Q: The target is the Activator of Hsp90 ATPase homologue 1/2-like C-terminal domain-containing protein from Brachybacterium.

Target sequence: MSRPADGRTARRGGIDPAPSPGYGGAATAPARPRPTSGEHMSITGRLDGGDLVLRRTVPAPRTRIWQHLTDPDRLATWYGTYAGDPASGVVEVTMTAEPGEPSTSPWSIHACERERLLIVSSALGDQVWKLSLELEGGSDGAGGAAGDLTHLALRHHDVPADMVEHIGPGWEWYLDRLVGAVTGSRIPGMDVWDAEYMSRAPEYAALAG

Starting minibinder: MDDKHLLFYLAVVEKIYKRLKKKLKKALEDGNTSDEEIEKLEKQLEEAEKEFLKAEKNFIEYRKKNQ

Predicted complex (target, then binder):
């Protein structure tokens, strides 16, 4: 059996929707201005063709965020962990953030550019989940006290339209957990899942249209 | 199963499992699918079923704790 039953945490790949460094192309402009009046969107995800993209601006250096994506003990604070040697191109990732017996799966590493870009994928059944995470510094507003702002983008490639309403809230939860772990603020648990995250599912369903 | 507040992993693996069940059924009915392809689909379905049943169990236990 190529997959242990438990004990590993996710950094990469899997059919499991896994938090991982996002993908934001260098040509992609910074996030659009927020809606100005009369409209309150609770979701941060957008569709870019068939991809679902979520963004965060994190008051932390790239190095600290990168550590939470690549160090097994740091990853375990918000997602899970992994075993194996990343240099081999595949690691065994175990999801531990959701309750119960964890799932472990192999993740393939397609790109790992220190503090900039991580691209991973995994498979379950006939589905391949490809994720990109990109980190960019706050070059346009980063003077002084704001010098540690990092722009994080997570791209989930080729999300089936009927899955967006399930996957979107999941990524909102995981990304907020990542930000909380990195900044020392609240790391949301499953106790707030229904009220704060599943409540966004109708907006994600509408997004996928 | 009128509770639509599925855990994240459960929602994902359920859809994968159900899709694979339909794929295998169609392949068996098709008559033109090779034995090798049928065996591949069977292994994929077995994997997806295992993960779905695990995730379902996790959800049931979570709900018990949070009554």
């Amino acid at each position: 059996m190529s997959r242990p039953a438990d004990g590993r945490t996710a950094r990469r790949g899997g059919i499991d929707p896994a938090p991982s460094p996002g993908y934001g192309g260098a040509a992609t402009a910074p996030a659009r201005p927020r809606p100005t009046s009369g409209e309150h969107m609770s979701i941060t995800g957008r569709l870019d063709g068939g991809d679902l993209v979520l963004r965060r601006t994190v008051p932390a250096p790239r190095t600290r965020i990168w550590q939470h994506l690549t160090d097994p003990d740091r990853l375990a604070t918000w997602y899970g962990t992994y075993a194996g040697d990343p240099a081999s191109g595949v690691v065994e990732v175990t999801m531990t953030a959701e309750p119960g017996e964890p799932s472990t799966s192999p993740w393939s590493i397609h790109a790992c550019e220190r503090e900039r870009l991580l691209i991973v994928s995994s498979a379950l059944g006939d589905q391949v989940w490809k994720l990109s995470l990109e980190l960019e510094g706050g070059s346009d507003g980063a003077g002084g006290a704001a010098g540690d702002l990092t722009h994080l983008a997570l791209r989930h490639h080729d999300v089936p339209a009927d899955m967006v309403e399930h996957i979107g809230p999941g990524w909102e939860w995981y990304l907020d957990r990542l930000v909380g772990a990195v900044t020392g603020s609240r790391i949301p648990g499953m106790d707030v899942w229904d009220a704060e995250y599943m409540s966004r599912a109708p907006e994600y369903a509408a997004l996928a249209g | 199963m009128d509770d639509k507040h599925l855990l994240f992993y459960l929602a994902v693996v359920e859809k994968i499992y159900k899709r694979l069940k339909k794929k295998l059924k169609k392949a068996l009915e098709d008559g033109n699918t090779s034995d090798e392809e049928i065996e591949k689909l069977e292994k994929q379905l077995e994997e997806a079923e295992k993960e779905f049943l695990k995730a379902e169990k996790n959800f049931i236990e979570y709900r018990k704790k949070n009554q």

A: All structures and outcomes here are computed by a prediction model, and real binding may differ.

Q: In the binder's first helix, F8 lies against the target's H166, I167, G170, Y174 and W193, while Y9 meets its M95, S103 and E98. Will F8Y and Y9S let the binder engage more strongly?

A: Yes, more strongly in the prediction, so this mutant becomes the reference. Y8 keeps those contacts except H166. S9 gives up M95 and S103 but adds a side-chain hydrogen bond to E98. Either change could be responsible.

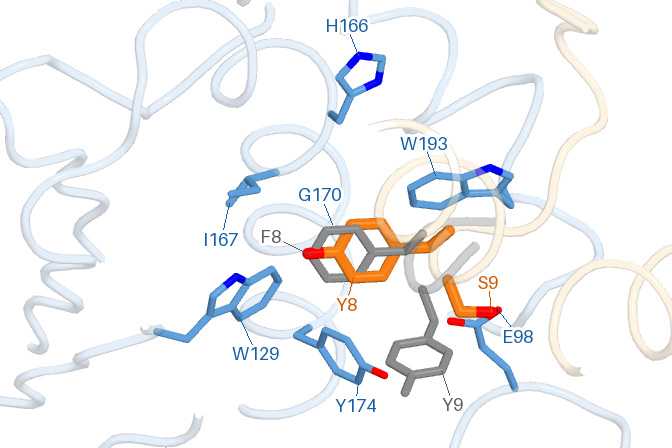
F8Y and Y9S near target E98, Y174 and W193, with old side chains gray, new ones orange and target residues blue. Each close-up shows one of several predicted models, with close polar atoms joined by dashes; the text counts only contacts that most of the models share.

Q: Binder Y8 occupies that largely nonpolar patch, and Q44, in the second helix, touches target G125 and D126. Do Y8Q and Q44N give the target a stronger partner?

A: No, a weaker one is predicted. Q8 hydrogen-bonds to the target's I167 backbone but loses Y174 and W193, and N44 loses D126. One polar bond probably cannot replace the ring's broad contact.

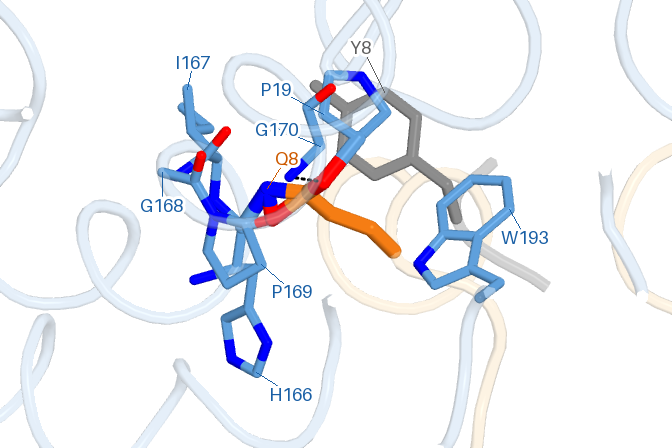
Y8Q near target I167, G170 and W193.

Q: Binder R19 forms a salt bridge with target D162 and touches P160; L20 rests against target G125 and D126. Tell me if R19E and L20Y compromise binding.

A: Yes, predicted binding is severely compromised, and the model cannot place the binder reliably. Glutamate may be repelled by D162, though the bulky tyrosine could also contribute.

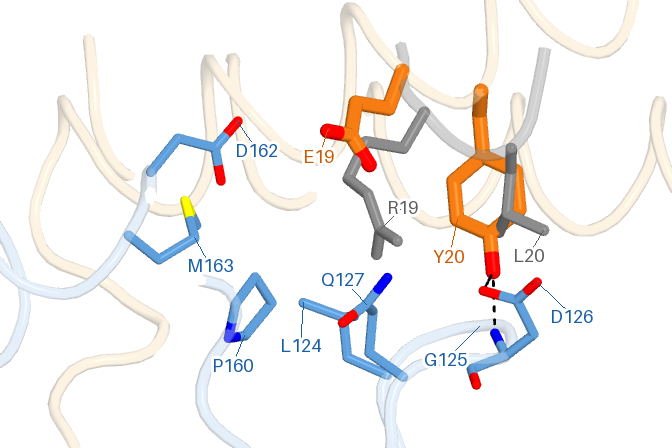
R19E and L20Y near target G125, D126 and D162.

Q: K4, in the binder's opening loop, grazes target D194 and M198; K23 pairs with target D126. Will K4W and K23R tighten the interaction?

A: No, it is expected to loosen. R23 keeps the salt bridge and W4 reaches W193 and D194, but the binder shifts, and its S9 loses the backbone bond to target E98. Accommodating tryptophan may disturb the neighboring contacts.

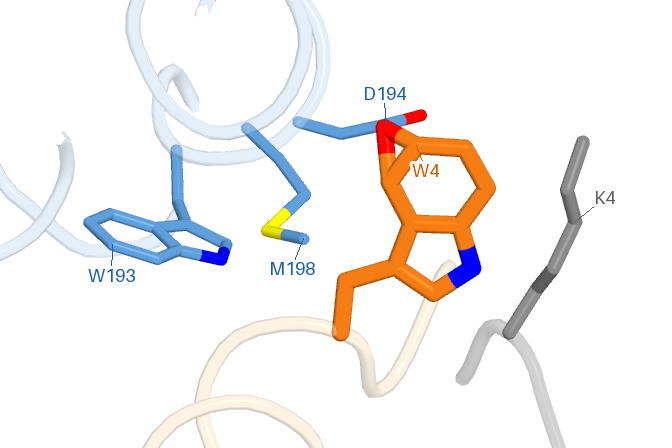
K4W near target W193, D194 and M198, with the old binder overlaid on the new pose.

Q: Binder Y8 contacts target Y174 and W193, and S9 bonds twice to target E98. Do Y8F and S9N make a stronger partner?

A: No, a weaker one, by prediction. F8 covers the same patch plus H166, while N9 keeps only the backbone bond. Losing either hydroxyl could matter.

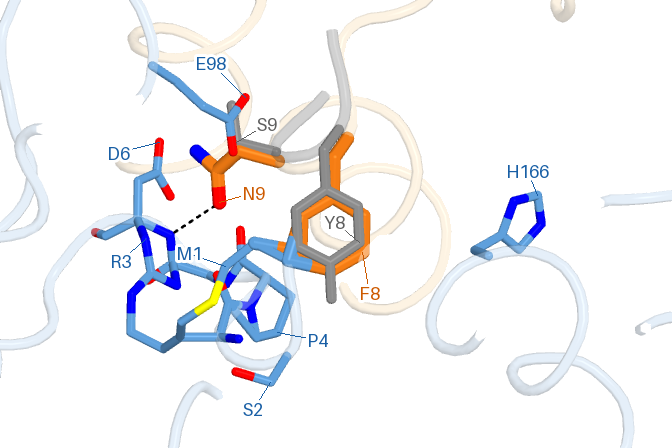
Y8F and S9N near target E98 and H166.

Q: Take those same binder residues, plus E47, which only brushes target L124 and G125. Do Y8F, S9G and E47R compromise binding?

A: Yes, modelled binding suffers. F8 leaves its patch for W129 and G9 hardly reaches E98, although R47 bonds to the target's T104 backbone. Flexible glycine may unsettle the start of the helix.

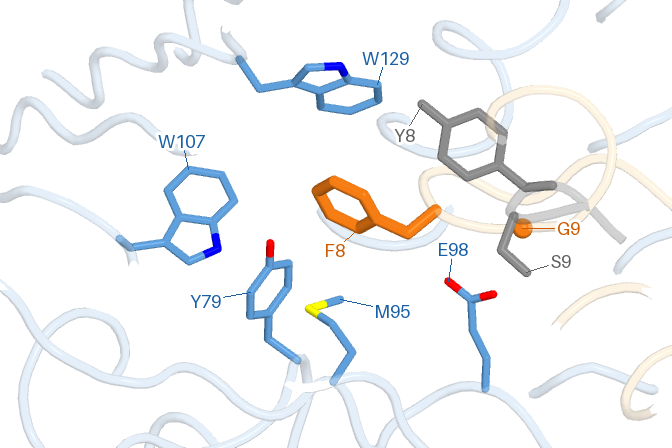
Y8F and S9G near target E98 and W129, with the old binder overlaid on the new pose.

Q: Binder H5 hydrogen-bonds to target D194, and Q44 meets target G125 and D126. Will H5M and Q44K strengthen engagement?

A: No, the prediction is much weaker. M5 moves to W173, M190 and W193, and K44 retains only G125. The binder shifts, and its L7 loses target P99 and M190. Methionine may pull the loop toward a different, nonpolar site.

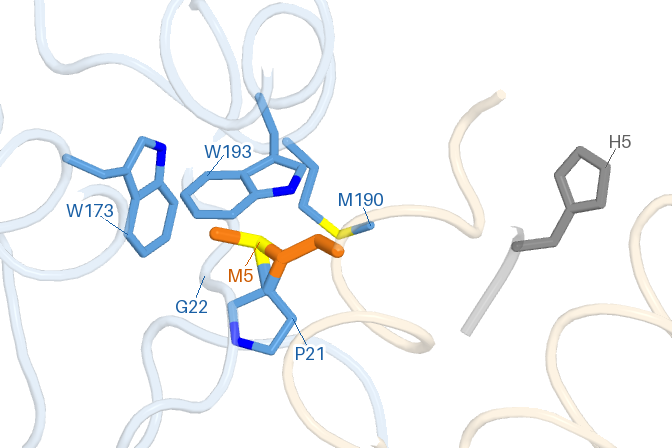
H5M near target W173, M190 and W193, with the old binder overlaid on the new pose.

Q: Binder Y8 lies against target W193, R19 pairs with target D162, and Q44 touches target D126. Do Y8N, R19V and Q44R offer a stronger partner?

A: No, a far weaker one is expected, with no dependable binding position. Removing both the ring and the salt bridge plausibly costs two anchors.

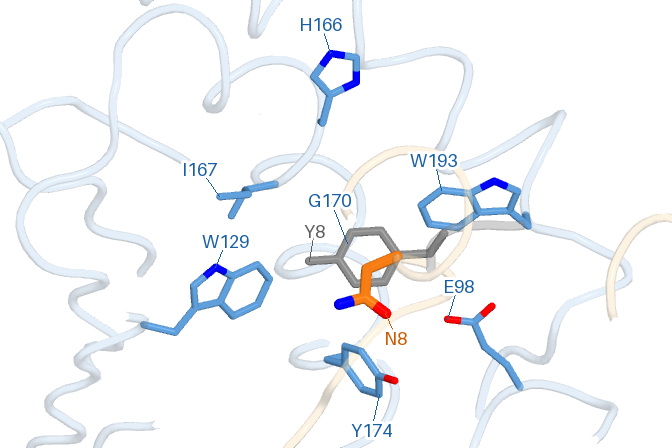
Y8N near target I167, Y174 and W193, with the mutant overlaid on the earlier pose.

Q: Binder K4 skims target D194 and M198, L7 meets target P99 and M190, and Y8 sits in its usual patch. Tell me if K4L, L7A and Y8F compromise binding.

A: Yes, the model has it weakening. L4 finds no lasting contact and A7 only grazes the target, while F8 keeps the patch and adds W129. Alanine may be too small, or the tyrosine hydroxyl may matter.

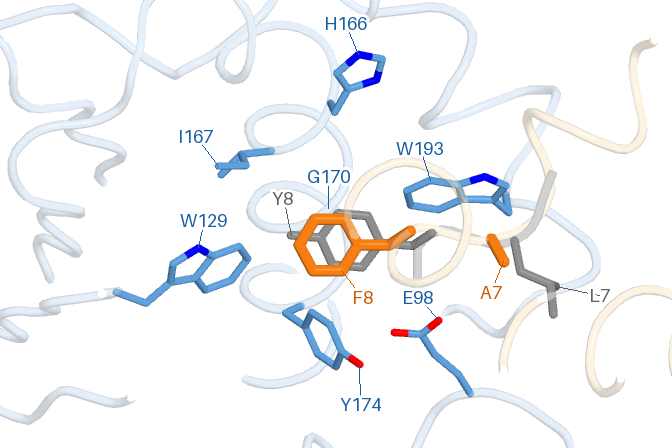
Y8F and L7A near target E98, W129 and W193.

Q: Binder L6 bonds through its backbone to target W193, and Q44 touches target G125 and D126. Will L6H and Q44L make the binder engage more strongly?

A: No, about as strongly in the prediction, so the reference stays. Despite a shift, H6 keeps the bond, which needs no particular side chain, and L44 still touches D126.

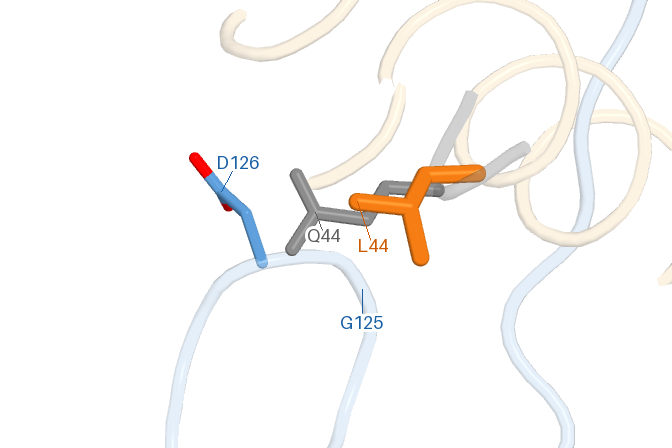
Q44L near target G125 and D126.

Q: Binder D3 has no consistent target contact, and S9 bonds to target E98. Do D3L and S9G give a stronger partner?

A: No, a weaker one is computed. L3 gains nothing and G9 scarcely touches E98. The binder moves, losing its Y8 contact with target W193 and its K15 salt bridge to target D162. Glycine is again a plausible cause.

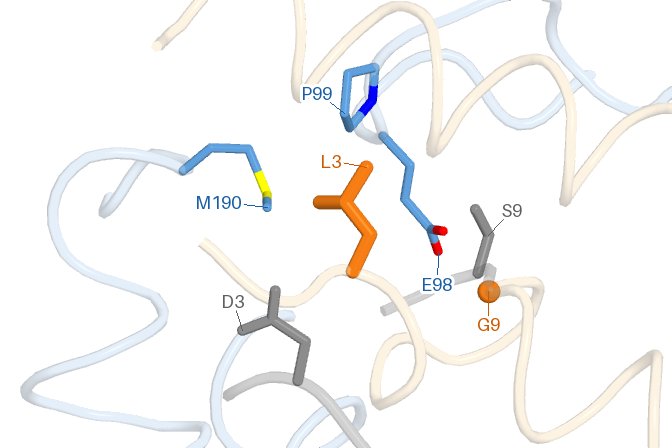
S9G and D3L near target E98, P99 and M190.

Q: Binder K4 lightly touches target D194 and M198, as E47 does target L124 and G125. Do K4R and E47Q compromise binding?

A: No, predicted binding is intact but no better, so neither is kept. R4 has no stable contact, while Q47 meets L124 and bonds to the G125 backbone. These peripheral contacts apparently add little.

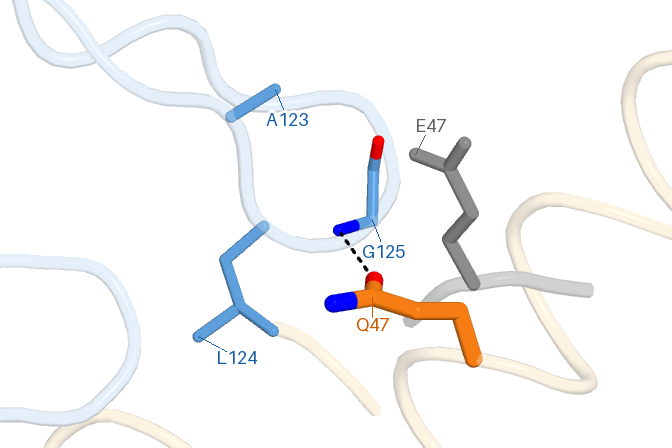
E47Q near target A123, L124 and G125.

Q: Binder Y8 spans target I167, G170, Y174 and W193; E51 bonds to target S103 and touches L124. Will Y8M and E51D strengthen engagement?

A: No, it is predicted to weaken. M8 gains H166 but loses I167 and Y174, D51 loses S103, and the binder shifts. A flexible chain probably fills this patch less well than a ring.

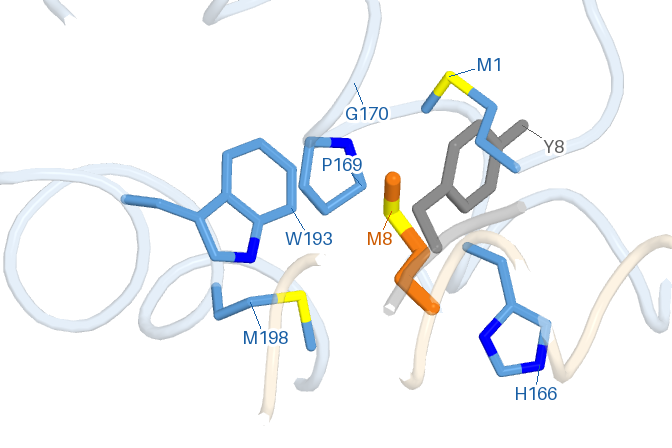
Y8M near target H166, G170 and W193, with the old binder overlaid on the new pose.

Q: Binder L7 rests against target P99 and M190, and Q44 against target G125 and D126. Do L7T and Q44I make a stronger partner?

A: Yes, a stronger one is predicted, and this mutant is the new reference. T7 keeps only M190, while I44 keeps both neighbors. The contacts don't explain the gain or show which change supplies it.

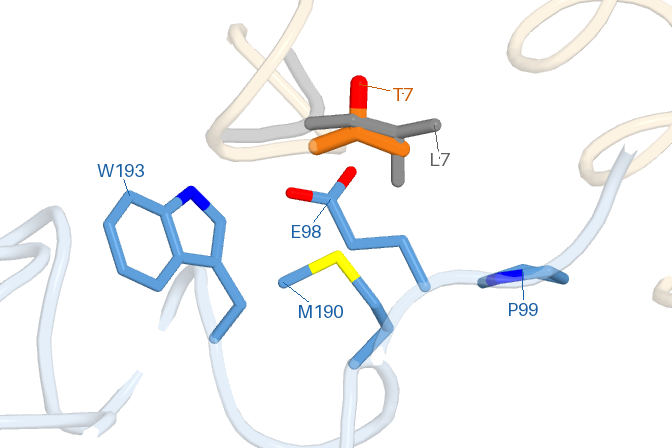
L7T near target P99, M190 and W193.

Q: Binder L6 now just brushes target W193 and D194. K54 touches target E101 and bonds to S103 and the P102 backbone. Tell me if L6W and K54T compromise binding.

A: Yes, they do in the model. The binder shifts and W6 makes a backbone bond to W193, but T54 loses both hydrogen bonds, probably because it is too short.

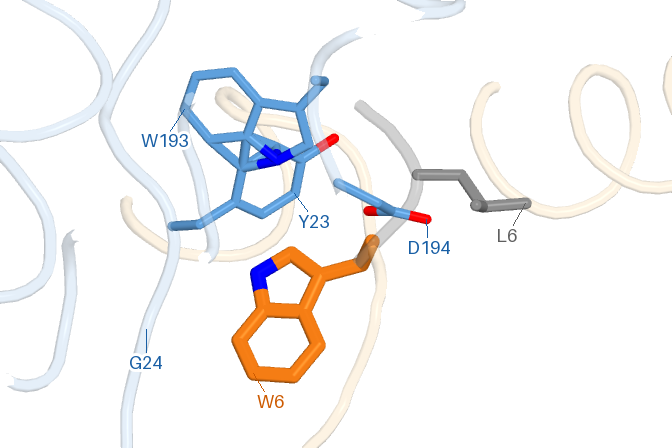
L6W near target W193 and D194.

Q: Binder T7 touches target M190, and F59 has no regular target contact. Will T7F and F59Y let the binder engage more strongly?

A: No, less strongly, by prediction. F7 adds P99 and Y59 still makes no steady contact, while binder R19 sits less closely against target D162 and M163. The cause is unclear.

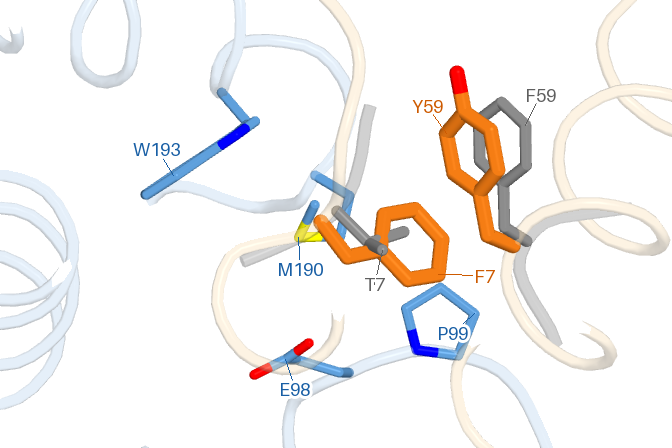
T7F and F59Y, with target P99, M190 and W193.

Q: Binder S9 bonds to target E98, E14 makes no lasting target contact, and E51 bonds to target S103. Do S9W, E14L and E51D give a stronger partner?

A: Yes, a stronger one is expected, and all three are kept. The binder shifts, and W9 retains the backbone bond to E98 while reaching L124 and W129. L14 stays out of contact and D51 only grazes L124. New hydrophobic contact likely outweighs the lost hydrogen bonds, though tryptophan's effect is not isolated.

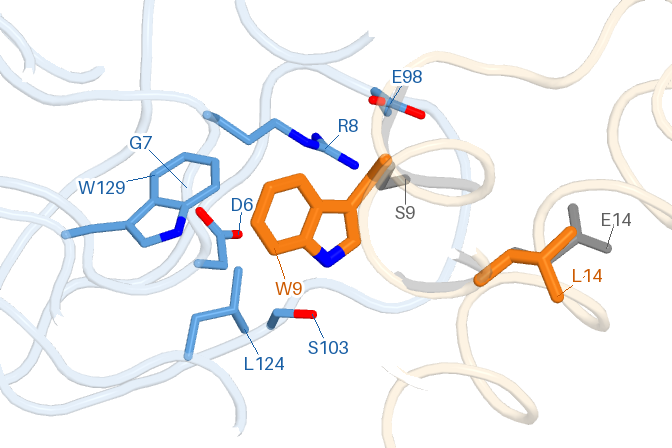
S9W and E14L, with target E98, L124 and W129.

Q: Which design is best overall?

A: That last mutant, predicted to bind far more strongly than the start, with a confidently modelled interface. It carries L7T, F8Y, Y9W, E14L, Q44I and E51D.

Final sequence: MDDKHLTYWLAVVLKIYKRLKKKLKKALEDGNTSDEEIEKLEKILEEAEKDFLKAEKNFIEYRKKNQ

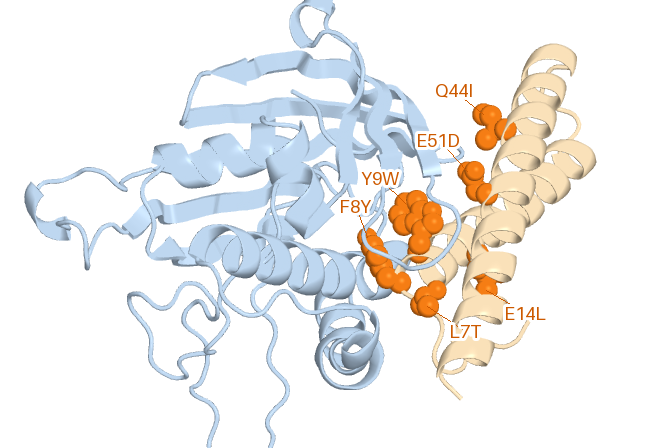
The final complex, with the target pale blue, the binder pale orange and side chains differing from the start as orange spheres.

Q: What does this target want from a binder?

A: The predictions favor an aromatic ring at binder position 8, preferably tyrosine, against target G170, Y174 and W193. At binder position 9 they favor a backbone bond to target E98, with tryptophan reaching L124 and W129, beside nonpolar binder V12 and I16.

The best design also pairs positive binder K15 and R19 with target D162, and K23 with D126. Binder H5 bonds to target D194, and binder K54 and N58 bond to the backbone of the target's E101–P102 loop. Threonine at binder position 7 and isoleucine at 44 do well together.

Since every mutant combines changes, individual blame is uncertain. Still, the predictions argue against glycine at binder position 9, nonaromatic residues at 8, losing the positive charge at 19, methionine at 5 and shortening K54.